Designing a minibinder against a DUF3168 protein

A glutamine projects from a helix in the middle of the binding site on the target, a DUF3168 domain-containing protein from an Afipia species. Small glycine and alanine residues surround it, an exposed strand runs alongside, and several arginines gather at one end. Every structure and binding effect described here comes from computation, with nothing measured in the laboratory.

Target sequence: MRQAVRMALVEDGGVSVVLGGPYIYSDVPVNGIYPYVSLGEIEPAGDRDDEWQLTVHAWSQGRQGDAQAIAGALLGALDDAPLRIEQNRCFELRFSLADIRREKRRVYRTTVVFRLRSGEAILGGNNADE

Starting binder, 76 residues: MSEPFKITSENMKKLAEVVKDEDVNVKFKKDPDNFFIKVTPVDGGPSFVLIIDLEEGDLTLEEVIEQIKSFLEKIR

Predicted starting complex, target first:
């Protein structure tokens, strides 16, 4: 699931514009330069076995509006696209929360949370080559 | 357009322009029936809290922006 999310963000034009490149990490490198996105844990949401919660963080320097623009790009990339995992499985993301917080002068931490519910992709009609 | 407020990438970017130069923390939260906006001055003071009833469609984006701008003017 996290790798599918990472690839969706890497491939999204809006995210690429606000970050200035494919700076989306599961493990943030020692020499990571702002801005970047880090993927948090995917955790079960409630007691359902088909629903999860994804937390995504971003770090940036600049103004409050710069940080909020990253949140908007994450929303557009993940809320608009069906994401396929490994097989014929897809999941639907629903925006839940964004927190754009100044951690110190000109440094912002953006947190965006999505609810995820996985399902199987629907295969079209009968296979006619038999 | 005078559509009821919805949280979208476009509307998030428009709200970003409103607060872009302000020294505030911003929080958005969505549950099935409501959308919450909280704007808090970083250095302290009272927060702005807006609760939008998504089912009733009470507010447009423009009205949300006006309320945030009004709050920002009061804390200057």
């Amino acid at each position: 699931m996290r790798q599918a999310v990472r690839m969706a963000l890497v491939e999204d034009g809006g995210v690429s514009v606000v970050l200035g490149g494919p700076y989306i990490y599961s493990d943030v490198p020692v020499n990571g330069i702002y801005p970047y996105v880090s993927l948090g844990e995917i955790e079960p949401a409630g007691d359902r076995d088909d629903e999860w919660q994804l937390t995504v963080h971003a770090w940036s320097q600049g103004r409050q509006g710069d940080a909020q623009a990253i949140a908007g790009a994450l929303l557009g990339a993940l809320d608009d696209a069906p994401l396929r995992i490994e097989q014929n499985r897809c999941f639907e993301l629903r925006f839940s929360l964004a927190d754009i917080r100044r951690e110190k002068r000109r440094v912002y931490r953006t947190t965006v949370v999505f609810r995820l519910r996985s399902g199987e992709a629907i295969l079209g009609g009968n296979n006619a080559d038999e | 357009m005078s559509e009821p407020f919805k949280i979208t990438s476009e509307n998030m970017k428009k709200l970003a322009e409103v607060v872009k130069d302000e020294d505030v923390n911003v929080k958005f939260k969505k549950d099935p029936d409501n959308f919450f906006i909280k704007v808090t001055p970083v250095d302290g003071g009272p927060s702005f809290v807006l609760i939008i009833d998504l089912e009733e469609g009470d507010l447009t984006l423009e009205e949300v922006i006006e309320q945030i701008k009004s709050f920002l003017e009061k804390i200057r």

That glutamine is the target's Gln68, and the binder meets it with Met12 and Ala16 from its first helix and Phe28 from its first strand. The same binder strand pairs with the target's backbone at Ser96, Ala98 and Ile100, while the loop between helix and strand faces the arginines. In what follows, residues numbered under 60 are the binder's and the rest are the target's. Each mutant is built on the best design so far, the incumbent, and its swaps are kept only if it scores above that design.

What comes of D21Y/V24M/F35Y, when loop residue Asp21 forms a salt bridge with the target's Arg63 and strand residues Val24 and Phe35 only graze the target? The mutant scores about level with the incumbent, which stays. Tyr21 rests against Gln64 and Lys29 reaches Leu97, but the salt bridge goes, as do the backbone hydrogen bonds from Lys20 to Gln64 and Gly65. The new packing may roughly offset the lost polar contacts.

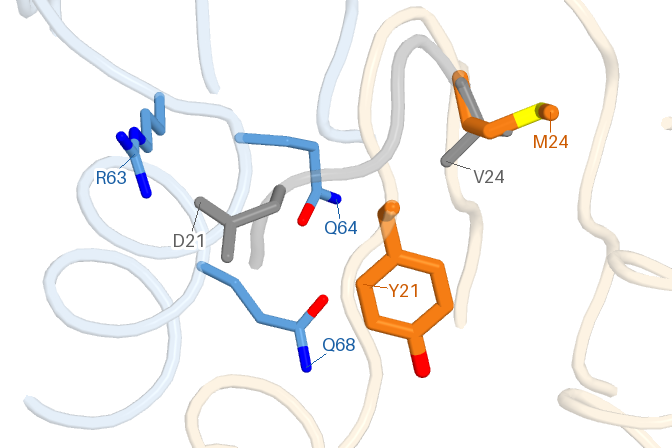
V24M and D21Y near target Arg63, Gln64 and Gln68, with old side chains in gray, new ones in orange and target residues in blue. Only one of the repeated predictions is pictured each time, with dashes for its possible hydrogen bonds; the text follows the consensus of the predictions, so the two can differ.

How does S2N/M12I fare, given that Ser2 has no lasting target contact, while Met12 lies against Gln68 and Gly72 and bonds to Gln68 through its backbone? It scores below the incumbent. Ile12 touches Gly72 and Leu75 but leaves Gln68, and Ser9 and Lys20 lose their hydrogen bonds to the target, although Ala16 and Val24 gain others. The helix seems to sit differently, but neither swap can be blamed alone.

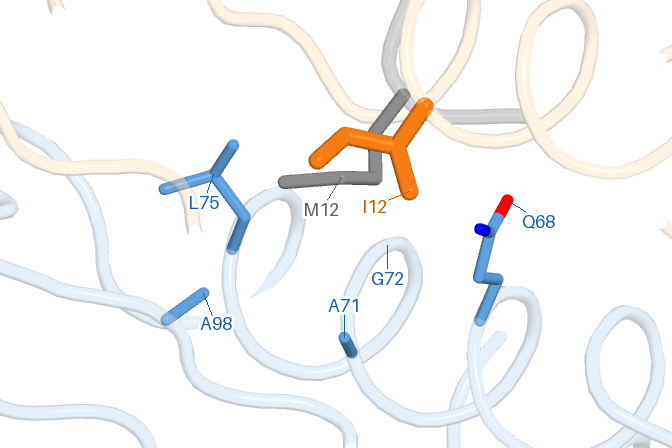
M12I beside target Gln68, Gly72 and Leu75.

In the binder's first strand, Val24 brushes the target and Val26 pairs with the backbone of Ile100, so what does V24P/V26N do? The mutant falls far below the incumbent, and no reliable bound arrangement is predicted. Proline lacks a backbone amide hydrogen and asparagine favors strands less than valine does, so the pair probably unsettles the pairing strand.

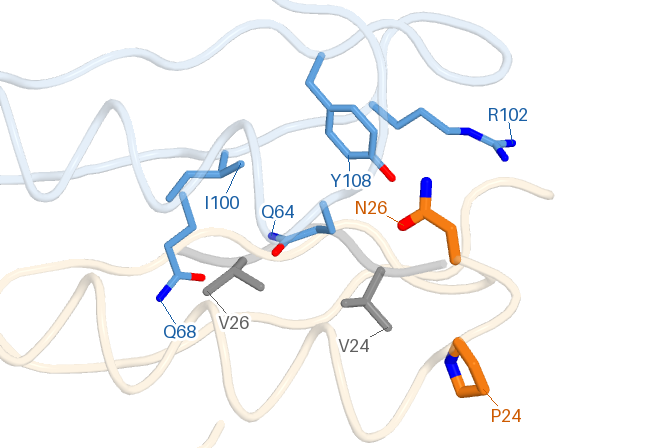
V26N and V24P overlaid on the earlier pose, near target Gln64, Ile100 and Tyr108.

What about M12I/K14I/K20G, where Met12 touches Gln68 and Gly72, helix residue Lys14 has no stable partner on the target, and loop residue Lys20 bonds to the backbone of Gln64 and Gly65 close to Arg63? This mutant scores above the incumbent and replaces it. Ile12 now keeps the methionine's contacts, and Gly20 keeps the backbone bonds without holding a positive charge beside Arg63. Lys13 settles on Gly72 and Ala73, and Glu17 takes over the Arg63 salt bridge from Asp21. Since M12I also appeared in a losing mutant, charge relief or backbone freedom at position 20 is a plausible cause, though no swap is isolated.

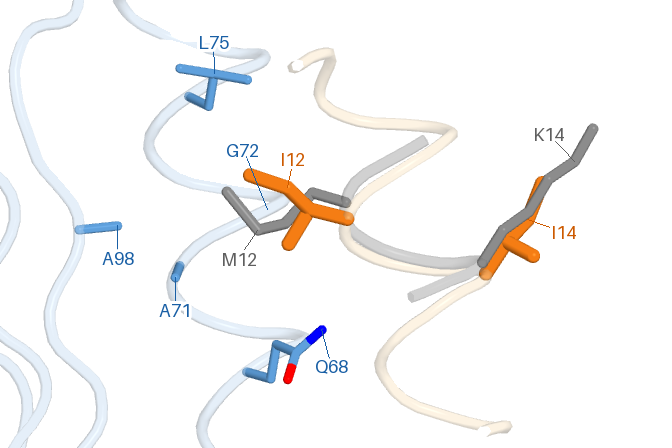
M12I and K14I, with target Gln68, Ala71, Gly72 and Leu75.

Helix residue Ala16 fits against Gly65, Gln68 and Ala69, and Val19 and Val26 both lean on Gln64, so where does A16T/V19T/V26S land? Far below the incumbent, with no dependable placement on the target. Branched threonine may be too bulky where the two helices meet, and polar replacements for the valines may weaken the packing around Gln64.

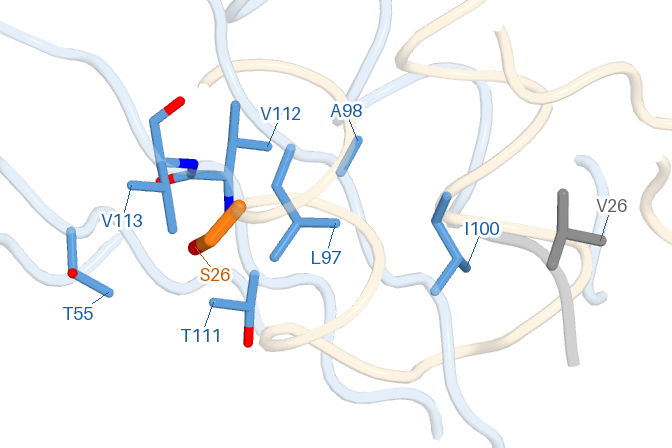
V26S superimposed on the earlier pose, with target Leu97, Ala98 and Ile100.

What follows from G20P/G45I, which replaces one loop glycine bonded to Gln64 and Gly65 and another with no regular target contact? The result scores far below the incumbent, and its position on the target is uncertain. Proline cannot donate a backbone hydrogen bond and restricts the turn, which makes G20P the likelier cause, although Ile45 could strain the binder's own fold.

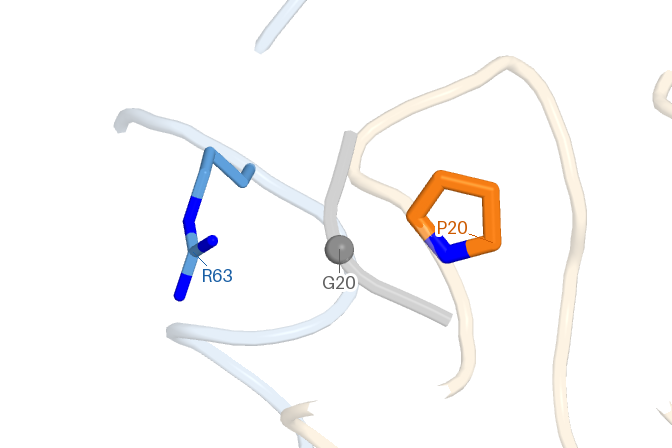
G20P placed on the earlier pose, next to target Arg63.

With Ile12 seated on Gln68 and Gly72, and Val24 just skimming Gln64 and Tyr108, how does I12P/V24L compare? It too scores far below the incumbent. No trustworthy complex emerges, so new contacts cannot be read. A proline within the first helix would be expected to distort the stretch that faces Gln68.

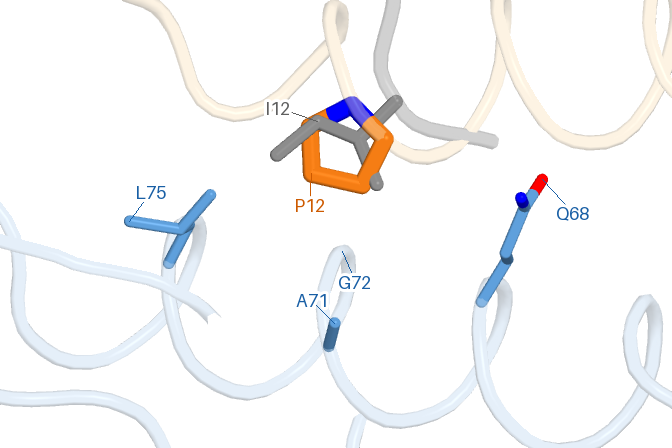
I12P with target Gln68, Ala71, Gly72 and Leu75.

What happens with L15A/A16K/E22S, when Ala16 sits snugly on the target helix, its neighbor Leu15 grazes Gln68, and loop residue Glu22 grazes Gln64 and Tyr108? The mutant drops far below the incumbent and finds no convincing docked position. Lysine probably cannot fit the space that alanine occupies, in line with the threonine mutant, and shortening Leu15 may also loosen the binder's core.

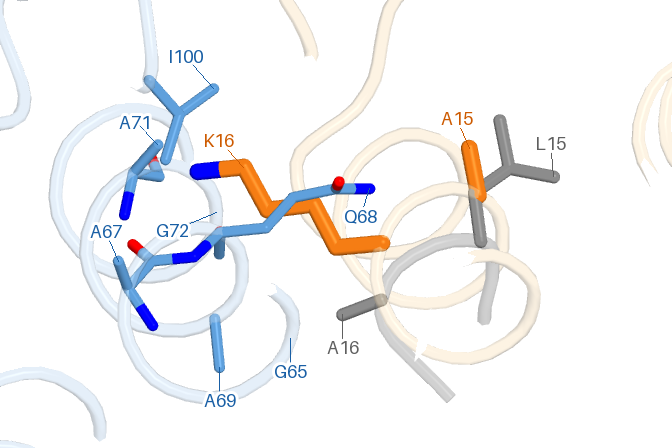
A16K and L15A overlaid on the earlier pose, facing target Gly65, Gln68 and Ala69.

What does I12Q/V26K do, given that Ile12 rests on Gln68 and Gly72 while Val26 touches Gln64 and pairs with Ile100? It scores far below the incumbent, without a credible bound arrangement. One or both positions probably need a nonpolar side chain, and lysine adds positive charge near an arginine-rich surface.

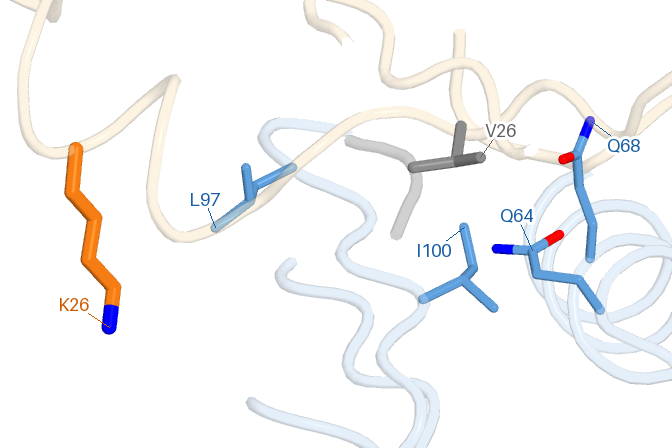
V26K laid onto the earlier pose, with target Gln64, Gln68, Leu97 and Ile100.

How does the design respond to E17D/K27Y, where helix residue Glu17 pairs with Arg63 and strand residue Lys27 lies across Leu97 and Asp99? It scores roughly even with the incumbent, so neither swap is kept. The shorter Asp17 loses the salt bridge, Tyr27 covers the same residues as the lysine, and Val26 adds packing against Ile100. Either the bridge matters little or the packing makes up for it.

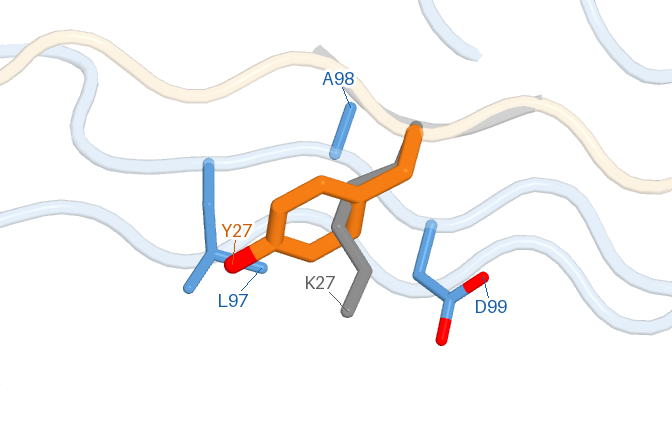
K27Y beside target Leu97, Ala98 and Asp99.

Loop residue Ile7 touches Phe95, Ile12 touches Gln68 and Gly72, and Lys27 touches Leu97 and Asp99, so what does I7R/I12M/K27E bring? A score below the incumbent's. Arg7 keeps Phe95 and adds a salt bridge to Asp79, but Met12 trades Gln68 for Leu75, and Glu27 puts a negative charge near Asp99. Ser9 also loses its bond to Gly72, and Lys29 leaves Leu97. Repulsion and a shifted helix may outweigh the new bridge.

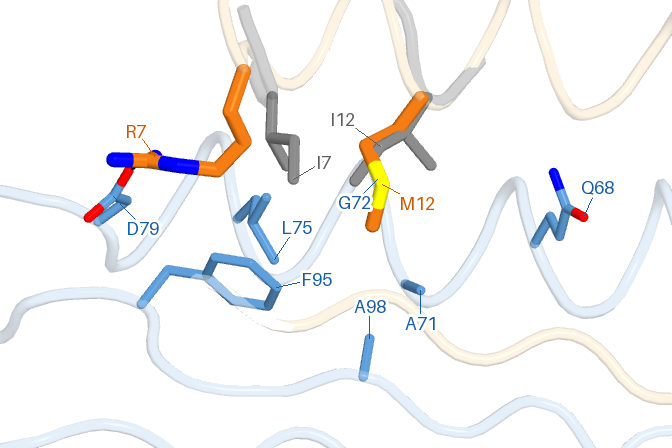
I12M and I7R, with target Gln68, Leu75, Asp79 and Phe95.

What is the effect of G20Q/K29H, when Gly20 bonds to Gln64 and Gly65 and strand residue Lys29 leans on Leu97? The mutant comes in below the incumbent. Gln20 bonds to Arg63 and Gln64 but no longer to Gly65, and His29 bonds to the backbone of Ser96. Arg63 switches from Glu17 to Asp21, which gives up a bridge to Arg106. A side chain at position 20 may rearrange the loop unfavorably, though His29 could share the blame.

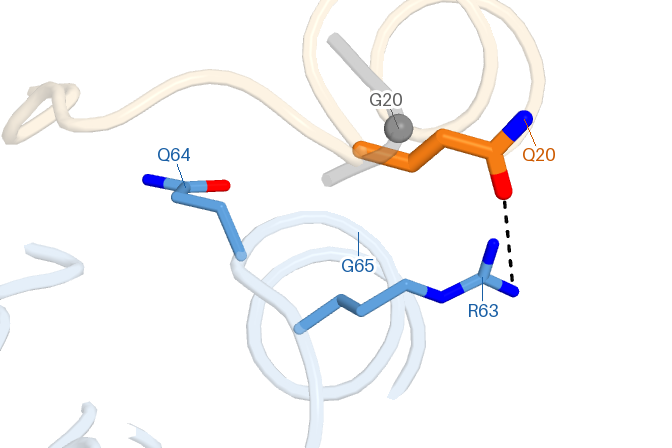
G20Q near target Arg63, Gln64 and Gly65.

Neither Met1 at the chain's start nor Asn34 in the second strand keeps contact with the target, so how does M1G/N34S do? It scores above the incumbent, and both swaps carry forward. Gly1 and Ser34 make no lasting target contact either, so the interface does not explain the gain.

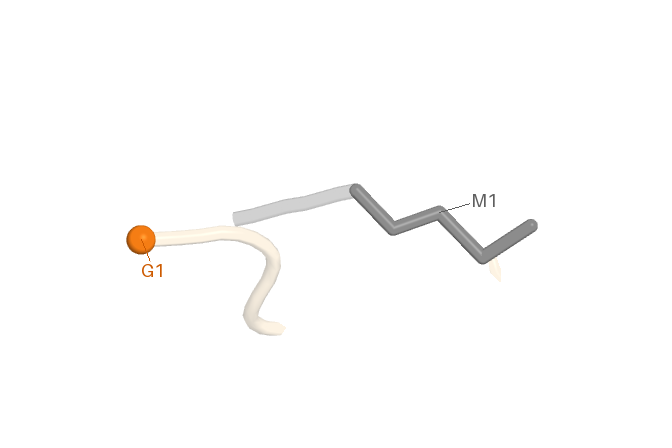
M1G, with the old binder laid onto the new pose and no target residue close enough to draw.

Where does I12L/D21S/V24M stand, given that Ile12 holds Gln68 and Gly72, Asp21 rests on Arg63, and Val24 grazes Gln64 and Tyr108? Far below the incumbent. Leu12 moves to Ala71, Leu75 and Ala98, while Lys13 leaves Gly72 and Ala73 and Ala16 leaves Gly65. Ser21, Glu22 and Met24 all form hydrogen bonds with Gln64, but these apparently cannot make up for a displaced helix.

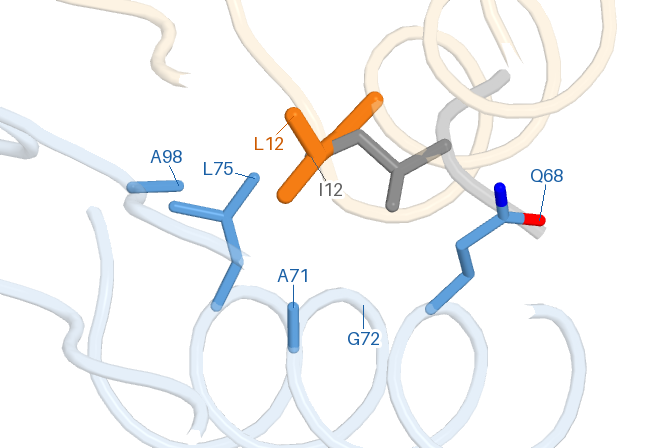
I12L among target Gln68, Ala71, Leu75 and Ala98.

And F35Y/L54I, which alters Phe35 in the second strand and Leu54 in a loop, both without a regular target partner? This mutant scores above the incumbent and takes its place. Neither new residue engages the target, so contacts offer no explanation, though an effect on the binder's own fold is possible.

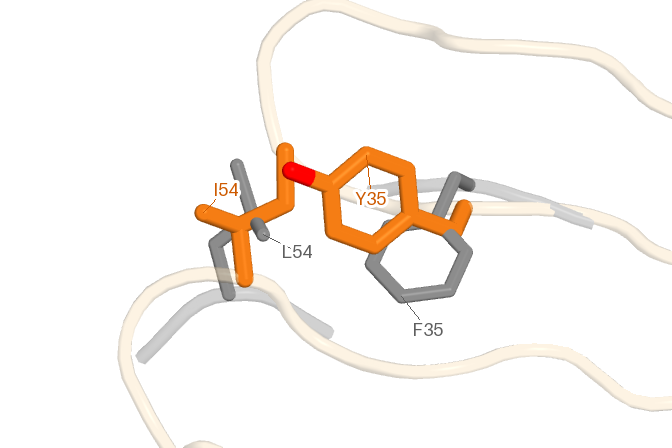
F35Y and L54I, with no target residue near enough to show.

In the binder's loop, Asp21 touches Arg63 and pairs with Arg106 while Asp23 pairs with Arg102, so what does D21H/D23S yield? The mutant scores far below the incumbent and cannot be placed with confidence. Losing both acids probably removes the charge match to the arginines. An earlier mutant lost Asp21 yet scored level, which points to Asp23 or the combined loss.

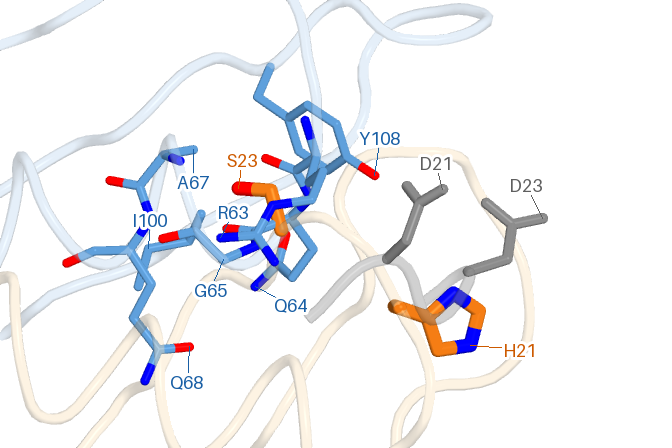
D21H and D23S superimposed on the earlier pose, near target Arg63, Gln64 and Tyr108.

How does T8W/S9N/K30Q turn out, when Thr8 brushes Leu75, Ser9 at the helix's start touches Leu75 and bonds to Gly72, and strand residue Lys30 lies on Phe95 and pairs with Ser96? It ends up far below the incumbent, with no well-defined complex. Larger residues at positions 8 and 9 may crowd the target helix, though the share of K30Q is unknown.

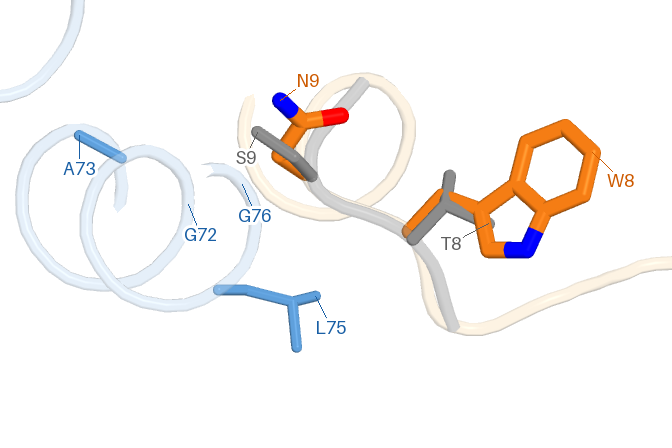
S9N and T8W beside target Gly72, Ala73, Leu75 and Gly76.

What does A16P/N25R do, with Ala16 set against Gly65 and Gln68, and strand residue Asn25 touching Arg101 and bonding to the backbone of Arg102? It scores far below the incumbent, and the binding geometry is unresolved. Proline likely disrupts the helix, and Arg25 would bring positive charge toward the target's arginines.

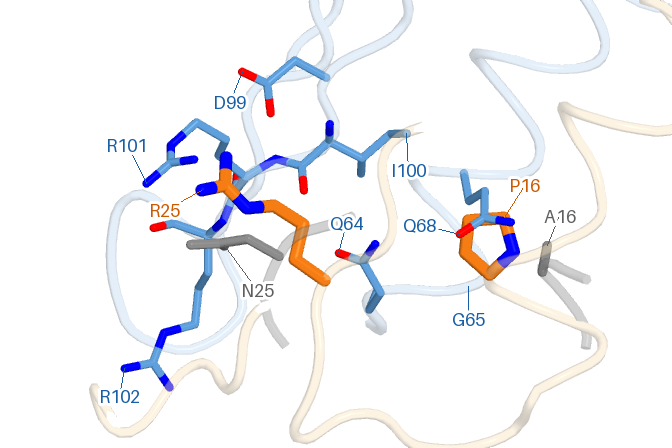
N25R and A16P overlaid on the earlier pose, with target Gly65, Gln68, Arg101 and Arg102.

The best design carries M1G/M12I/K14I/K20G/N34S/F35Y/L54I. It scores far above the start, and its interface is predicted with confidence.

Final sequence: GSEPFKITSENIKILAEVVGDEDVNVKFKKDPDSYFIKVTPVDGGPSFVLIIDIEEGDLTLEEVIEQIKSFLEKIR

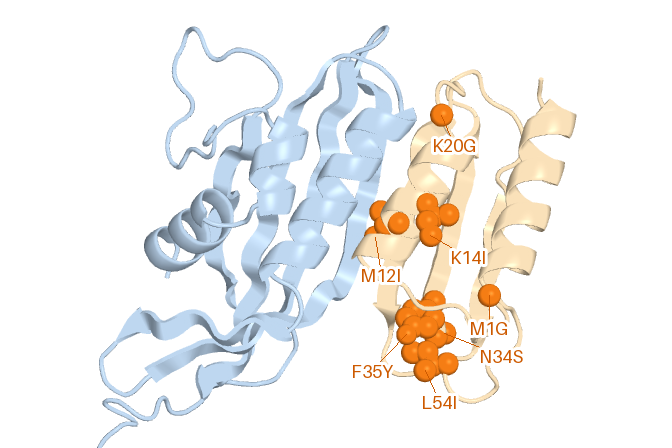
The final complex, with the target in pale blue, the binder in pale orange and side chains that differ from the start as orange spheres.

The predictions favor a binder helix lying close against the target from Gly65 to Leu75, with small residues at positions 9 and 16 and a nonpolar one, preferably isoleucine, at 12. Every mutant in which residue 12 slips off Gln68 scores below its incumbent. The predictions also favor an intact strand pairing with Ser96, Ala98 and Ile100, with valine at 26, Phe28 against Gln68, and lysine or tyrosine at 27 over Leu97. The connecting loop does best with glycine at 20 and acids at 21 and 23 facing the arginines.

Positions away from the interface can also help, and because every mutant combines swaps, these preferences remain inferences about predicted binding. The predictions disfavor proline in the contacting segments, bulk where the helices meet, polar residues at 12 or 26, and like charges near the target's arginines or Asp99.